Side-chain changes in a minibinder against a bacterial thioredoxin domain-containing protein

The target was a bacterial thioredoxin domain-containing protein, possibly represented by a single domain. Its binding site consisted mostly of loops, with contributions from helices and strands.

Target sequence: MNEPSPTLAAPPVRGTFDLIDHNGHEVNGRTYRGKYVIIFFGFTHCKAICPRALSRLSVVLHRLGPRAERIQPLYVTVDPRRDTPAVMKEFLASSYPRFTGLTGSTQQIEWAKRSFRVFSTEVSDQGEPDGYRMPHSAFTYVLGPNGCYLTHFTDAVEEDELTTALLSIVE

Starting minibinder, 82 residues: QEKASEALKKKIREFIEFVLELIKFHKPGGDKEAASLASFLLQFAPKANRKAARKFAKKLIKKAKKDPKALLEVVDEIDEVL

Folding the sequences together gives this model.
């Protein structure tokens, strides 16, 4: 588990957002007040990193049992052009039903990326179905019930370690 | 060999500086952040360049264990991965 330093005056990310959920509703940090938010940025066409991260957290949420009710898992797209609300909903419903998908305008996504210090970019690649790849950072962020940043996890953190950390964090 | 724009290199530098902030903040957790950055680099590589990109990523992880600032070498090396 990543513990913040004793001087918490400057959290590494702001953790605010204004986005559109996969049902078309406007959402922000106030929407999820009272729950821990676990938020990961990716996109539905990502074939390896995103499925692993979504699967990892799905397993962990199952292991948390009733405590998982205190958690709102969020999957935010960095590719809103392809990932409309309906696309996000269909993608998550079949394999990752605990997640709420978030999308929005390009401007809304850019603002959220800056708030969480997320990297993503488009790189031309004629080997891909739509001609591009989307390199992106793979951090998972945890916000408390009041919307404050608590910690993050990298894609290198294993299921057991993540479970132990979230049992320590989520009351 | 394709060259990354200066704007892209600036964005990558800013992200790596964020990763360095995280490593400094979460001791001894920096190894996981370095491994995550190495995985990140592989996303830039087309199929033809994947072997070279993996080799570079392995070297980067080894260097970063000794000195996390070695992660900044990514900016200078990204053109080799693209």
């Amino acid at each position: 588990m990543n513990e913040p330093s004793p001087t918490l005056a400057a959290p590494p990310v702001r953790g605010t957002f204004d986005l559109i959920d996969h049902n078309g509703h406007e959402v922000n940090g106030r929407t999820y007040r009272g729950k821990y938010v676990i938020i990961f940025f990716g996109f539905t066409h990502c074939k390896a990193i995103c499925p692993r991260a979504l699967s990892r957290l799905s397993v962990v949420l199952h292991r948390l049992g009733p405590r998982a009710e205190r958690i709102q898992p969020l999957y935010v797209t960095v590719d809103p052009r392809r990932d409309t609300p309906a696309v996000m909903k269909e993608f998550l419903a079949s394999s990752y039903p605990r997640f709420t998908g978030l999308t929005g305008s390009t401007q809304q996504i850019e603002w959220a990326k800056r708030s969480f210090r997320v990297f993503s970019t488009e790189v031309s690649d004629q080997g891909e179905p739509d001609g591009y790849r989307m390199p992106h950072s793979a951090f998972t962020y945890v916000l408390g019930p009041n919307g404050c940043y608590l910690t993050h996890f990298t894609d290198a953190v294993e299921e057991d370690e993540l479970t132990t950390a979230l049992l320590s964090i989520v009351e | 060999q394709e060259k990354a724009s200066e704007a892209l290199k600036k964005k990558i530098r800013e992200f790596i500086e964020f990763v360095l902030e995280l490593i400094k903040f979460h001791k001894p957790g920096g190894d996981k952040e370095a491994a995550s950055l190495a995985s990140f680099l592989l996303q830039f590589a087309p199929k033809a360049n994947r072997k070279a990109a993996r080799k570079f990523a392995k070297k980067l992880i080894k260097k970063a264990k000794k000195d996390p600032k070695a992660l900044l070498e990514v900016v200078d090396e990204i053109d080799e991965v693209l």

The binder approached through its first two helices and the loop between them. Helix 1 lay along target Phe119, Phe139 and Pro12, the loop reached target His152, and helix 2 extended from target Glu161 past Asp155 to Pro135. All structures and binding effects described here were predicted by a model, and experiments might show something different. Each variant was made from the running best, initially the starting design, and compared with it.

1. Phe15Gln, in helix 1, ranked worse and was discarded. The phenylalanine had rested against target Phe119, Ser137 and Phe139. Glutamine stayed against Phe119 and hydrogen-bonded to Ser137 and the backbone of target Arg117, but lost Phe139, while several contacts shifted elsewhere. The new hydrogen bonds apparently did not make up for removing a ring from between aromatic target residues.

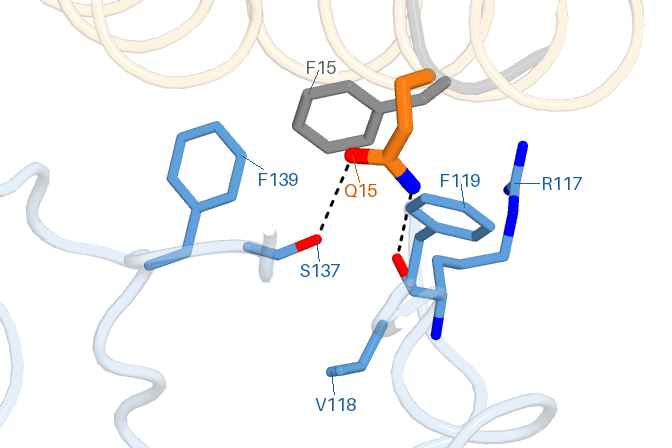
Phe15Gln near target Arg117, Phe119, Ser137 and Phe139, with the old side chain in gray, the new one in orange and target residues in blue. Throughout, dashed lines are the polar contacts of just the one model drawn; the text goes by what most predictions agree on, which may be fewer bonds.

2. Gln43Glu, in helix 2, decreased predicted affinity. Glutamine had contacted target Ile49 and Pro135 and hydrogen-bonded to the His136 backbone, while its own backbone bonded to target Arg133. Glutamate retained only Pro135, and the backbone of binder Phe44 also lost its bond to Arg133. A carboxylate cannot donate a hydrogen bond as an amide can, which may have loosened this region. Gln43 was kept.

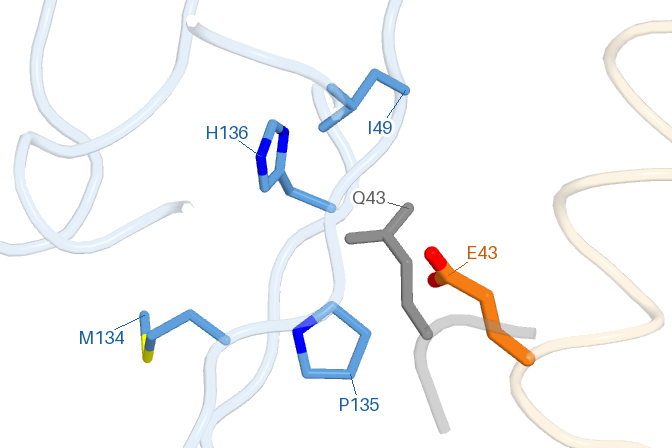
Gln43Glu beside target Ile49, Met134, Pro135 and His136.

3. Gln43Leu was computed to be unfavorable. Like glutamate, leucine touched only target Pro135, and the backbone bond from binder Phe44 to target Arg133 again disappeared. That charged and nonpolar replacements fared alike suggested that this target loop preferred the neutral amide. The starting design remained the running best.

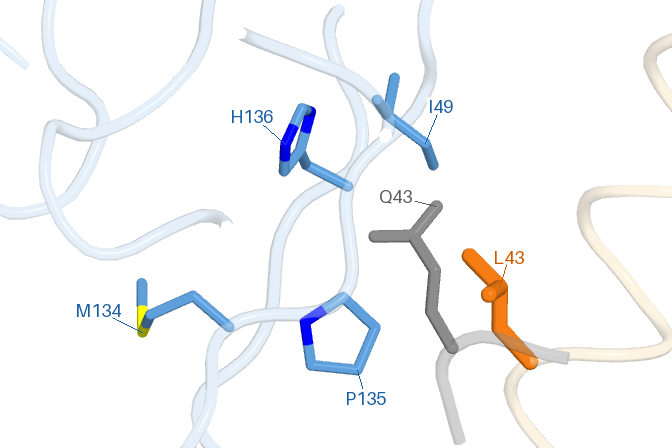
Gln43Leu with target Ile49, Met134, Pro135 and His136.

4. His26Gln, in the binder loop, ranked better and became the running best. Histidine had divided its contacts between target His152 and the N-terminal residues Asn2 and Glu3. Glutamine left the N-terminus and hydrogen-bonded to target Thr151 and to the side chain and backbone of His152. Binder Lys32 also gained a backbone bond to target Thr154. The flexible amide may have fitted this target strand better than the rigid ring.

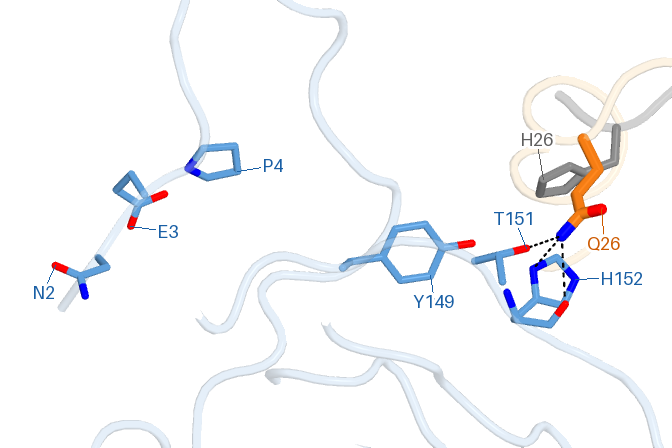
His26Gln among target Asn2, Glu3, Thr151 and His152.

5. With Phe18Val, in helix 1, predicted binding was about the same, and the change was not adopted. The ring had spanned target Pro12, Val13, Arg117 and Phe139, whereas the shorter valine reached only Arg117. Binder Leu8, Lys11 and Ile12 lost contacts too. The contacts did not explain why so much could be given up at no clear cost.

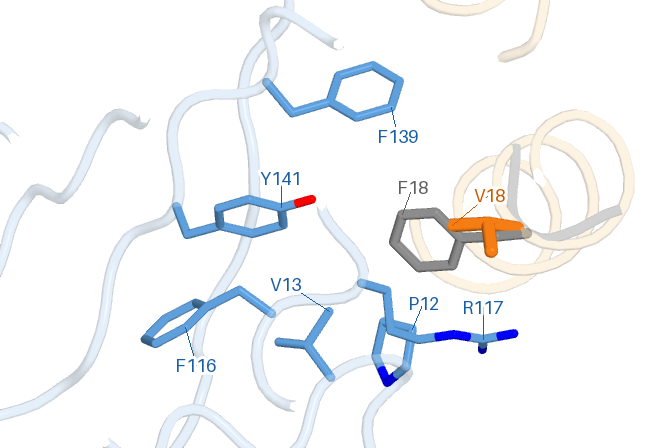
Phe18Val near target Pro12, Val13, Arg117 and Phe139.

6. Phe40Leu, in helix 2, increased predicted affinity and was carried forward with Gln26. Leucine preserved the ring's contacts with target Phe119 and His136 and added Pro135. Elsewhere, binder Lys32 exchanged its backbone bond to target Thr154 for a packing contact. A smaller, branched side chain probably followed the contour of the target loop more closely while keeping the position hydrophobic.

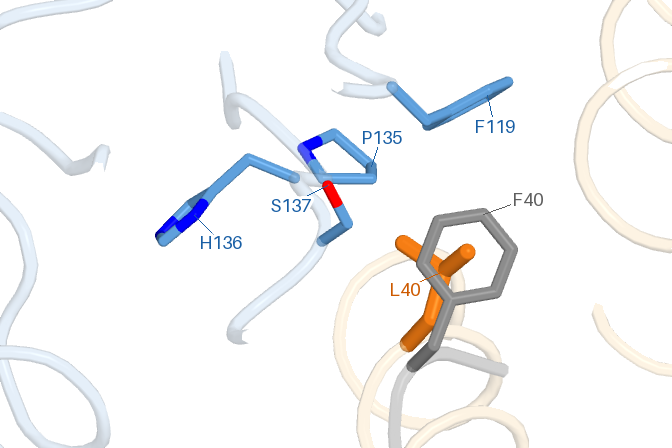
Phe40Leu beside target Phe119, Pro135, His136 and Ser137.

7. Gln26His, a return to the original loop residue, ranked about the same, so Gln26 stayed. Glutamine's hydrogen bonds to target Thr151 and His152 gave way to a bond to Tyr149, with the ring lying against Tyr149, Thr151 and His152. This arrangement differed from the one histidine had adopted at the start and may have compensated for the lost bonds.

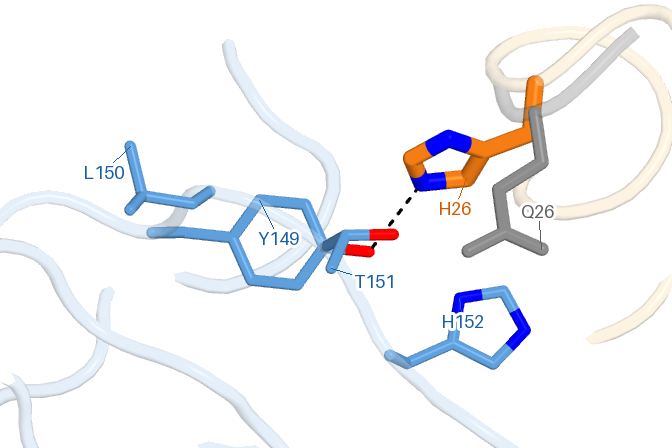
Gln26His with target Tyr149, Leu150, Thr151 and His152.

8. Ser36Lys, in helix 2, gave weaker predicted binding and was dropped. Serine had nestled against target Phe139 and Thr154 and hydrogen-bonded to Asp155. Lysine only grazed Thr154 and Asp155, forming no salt bridge despite the opposite charge, and binder Ser39 lost its own bond to Asp155. The space was probably too tight for a long side chain.

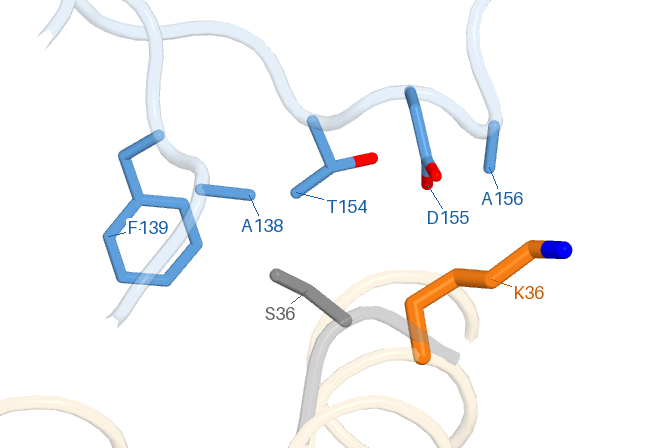
Ser36Lys near target Phe139, Thr154 and Asp155.

9. Leu22Gln in helix 1 and Leu40Asn in helix 2, made together, ranked far worse, and neither was kept. Position 22 lost target Pro12 and Phe139 but stayed against His152, now with a hydrogen bond. Position 40 abandoned target Phe119, Pro135 and His136 for bonds to Asp155 and the Ala138 backbone. Binder Leu8, Lys11 and Ile12 also lost contacts. Trading nonpolar packing for polar groups, which are costly to remove from water, was a likely cause, though the share of each change was unresolved.

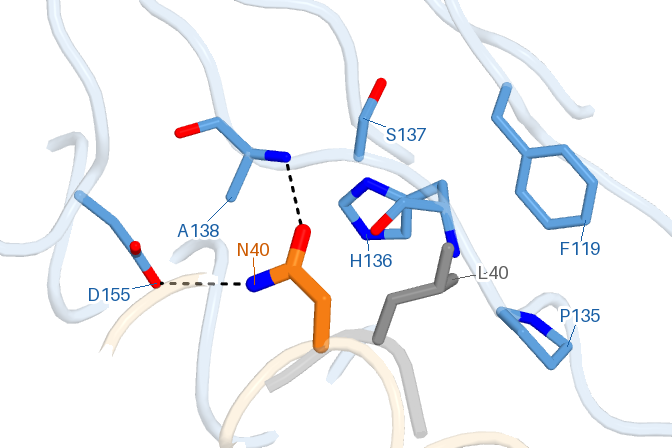
Leu40Asn among target Phe119, Pro135, His136, Ala138 and Asp155.

10. Leu22Ala left predicted affinity essentially unchanged, and Leu22 was retained. Leucine had covered target Pro12, Phe139 and His152, while alanine merely brushed Pro12 and His152. Binder Val19 also lost touch with target Phe139. Bulk at position 22 thus seemed dispensable, although this did not establish whether a polar residue would be tolerated there.

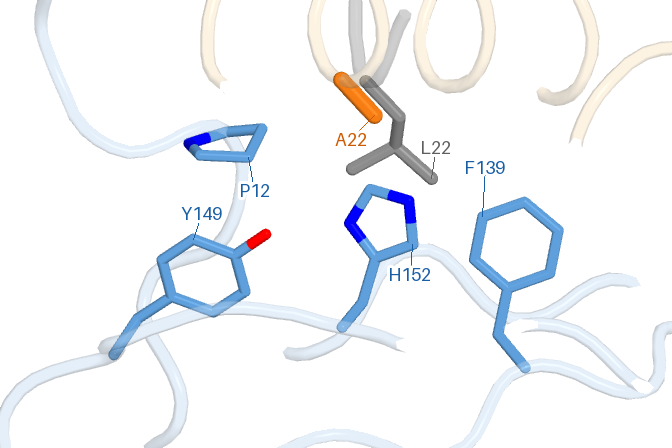
Leu22Ala beside target Pro12, Phe139, Tyr149 and His152.

11. Ala35Tyr, in helix 2, was computed to be roughly neutral and was not taken up. Tyrosine turned a marginal contact with target Ala156 into a fuller one. However, binder Lys32 and Ser36 lost their packing against target Thr154, and Ser36 its bond to Asp155. The larger residue may have gained about as much as it cost its neighbors.

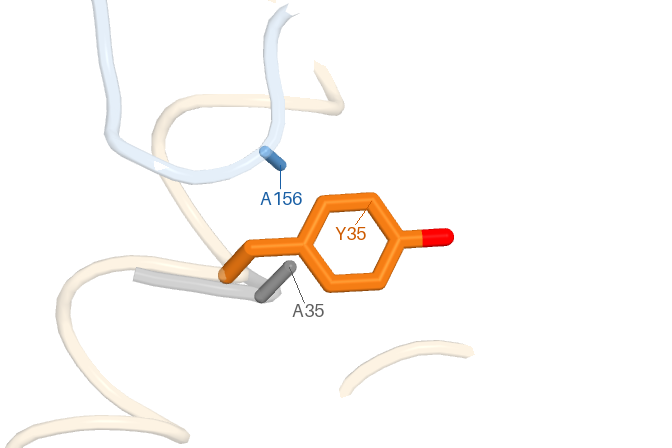
Ala35Tyr next to target Ala156.

12. With Lys11Arg and Phe25Leu combined in helix 1, predicted binding was stronger, and both entered the running best. Arginine, like lysine, touched target Phe119, bonded to the Ser120 backbone and lay near the similarly charged Lys113. Leucine kept the ring's contact with target Pro12 but gave up Pro11 and Tyr149. Binder Ser36 and Ser39 lost their bonds to target Asp155. These contacts did not account for the gain, and neither change could be credited alone.

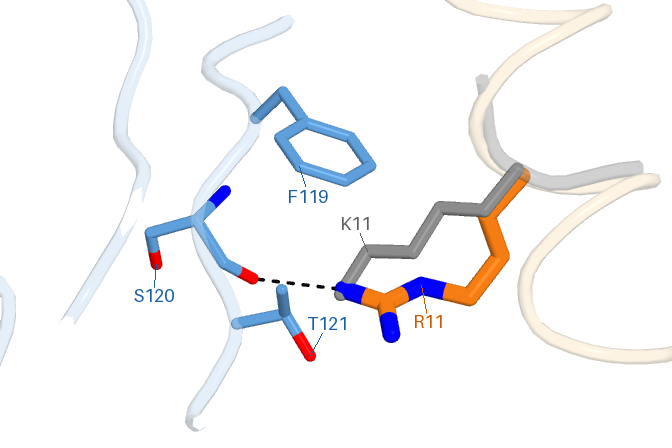
Lys11Arg with target Phe119, Ser120 and Thr121.

13. Gln26His, made in this new background, again ranked about level with the running best. Glutamine had touched and hydrogen-bonded to target His152, whereas histidine bonded to Tyr149 and leaned against Thr151 and His152. Either polar residue appeared able to serve here, so glutamine's earlier advantage may have depended on the surrounding sequence. Gln26 remained.

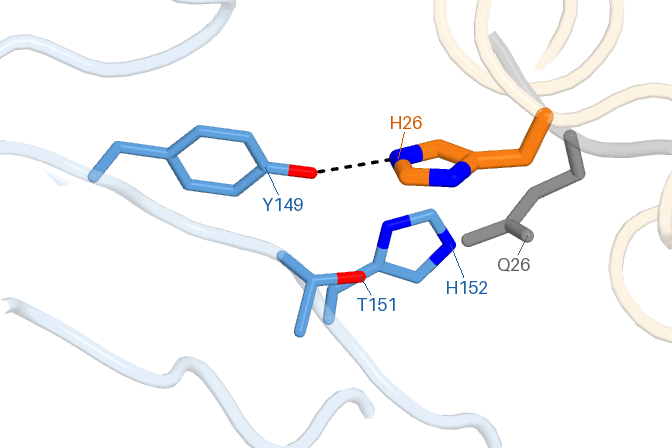
Gln26His near target Tyr149, Thr151 and His152.

14. Phe44Lys, in helix 2, sharply decreased predicted affinity and was rejected. Phenylalanine had sat among target Phe119, Thr121, Val123 and Pro135, with its backbone bonded to Arg133. Lysine held on to Val123 alone. A slender, charged chain was presumably a poor substitute for a broad ring on this largely nonpolar patch.

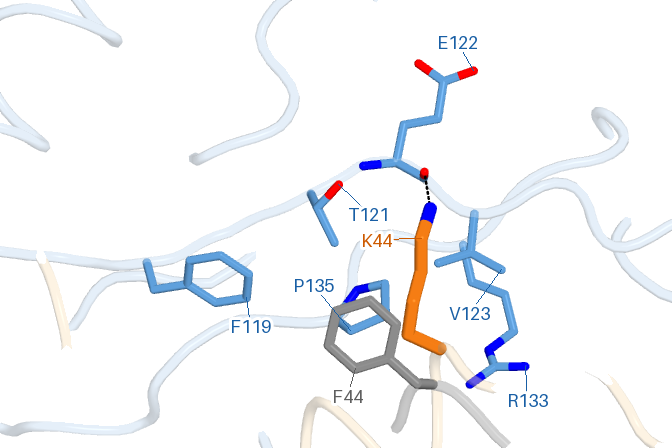
Phe44Lys among target Phe119, Thr121, Val123, Arg133 and Pro135.

15. Leu20Ala, in helix 1, ranked worse and was not kept. Neither residue made persistent contact with the target, so the interface offered no direct explanation. Leucine may instead have supported the binder's own fold.

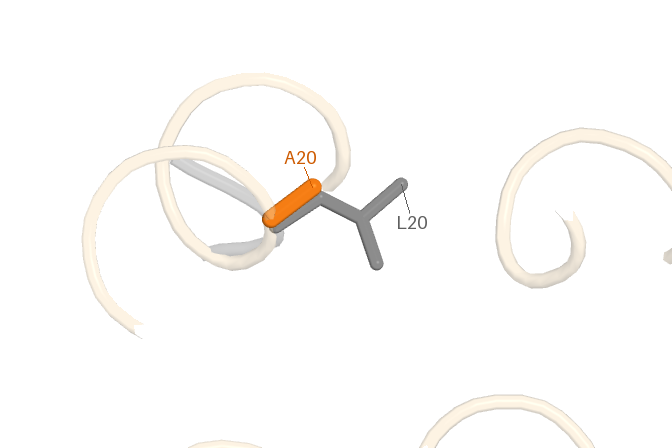
Leu20Ala, with no target residue close enough to be drawn.

The overall best design was variant 12, which carried Lys11Arg, Phe25Leu, His26Gln and Phe40Leu. It ranked far better than the starting design, and its interface was predicted with confidence.

Final sequence: QEKASEALKKRIREFIEFVLELIKLQKPGGDKEAASLASLLLQFAPKANRKAARKFAKKLIKKAKKDPKALLEVVDEIDEVL

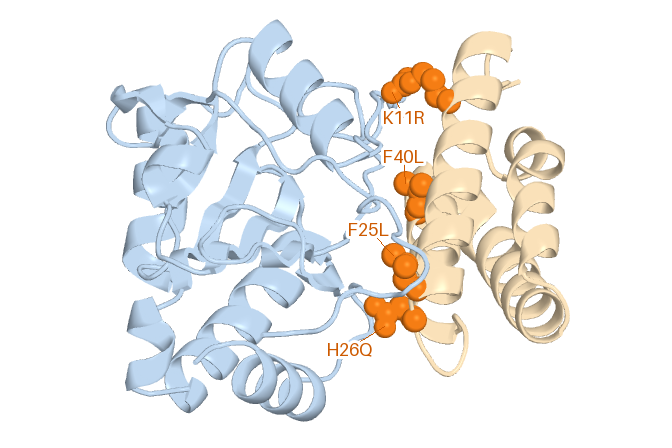
The final complex, with the target in pale blue, the binder in pale orange and side chains that differ from the start as orange spheres.

The predictions favored a hydrophobic center against target Phe119, Pro135 and Phe139, supplied by phenylalanine at binder positions 15 and 44 and leucine at 40. Around it they favored particular polar residues: glutamine at 43 for the target His136 backbone, a small residue such as serine at 36 beside target Thr154, and glutamine at 26 for target His152, with histidine comparable in later backgrounds. Binder Arg11 and Leu25 were favored as a pair. Salt bridges from binder Glu21 to target Arg117 and from binder Lys32 to target Glu161 were present in the starting and final designs, but their importance was not tested.

Binder positions 18 and 22 tolerated smaller nonpolar residues, and added bulk at 35 brought no predicted benefit. The predictions disfavored polar or charged replacements in the hydrophobic center, even where new hydrogen bonds formed, as well as loss of the amide at 43, a long charged chain at 36 and shortening of Leu20 outside the interface.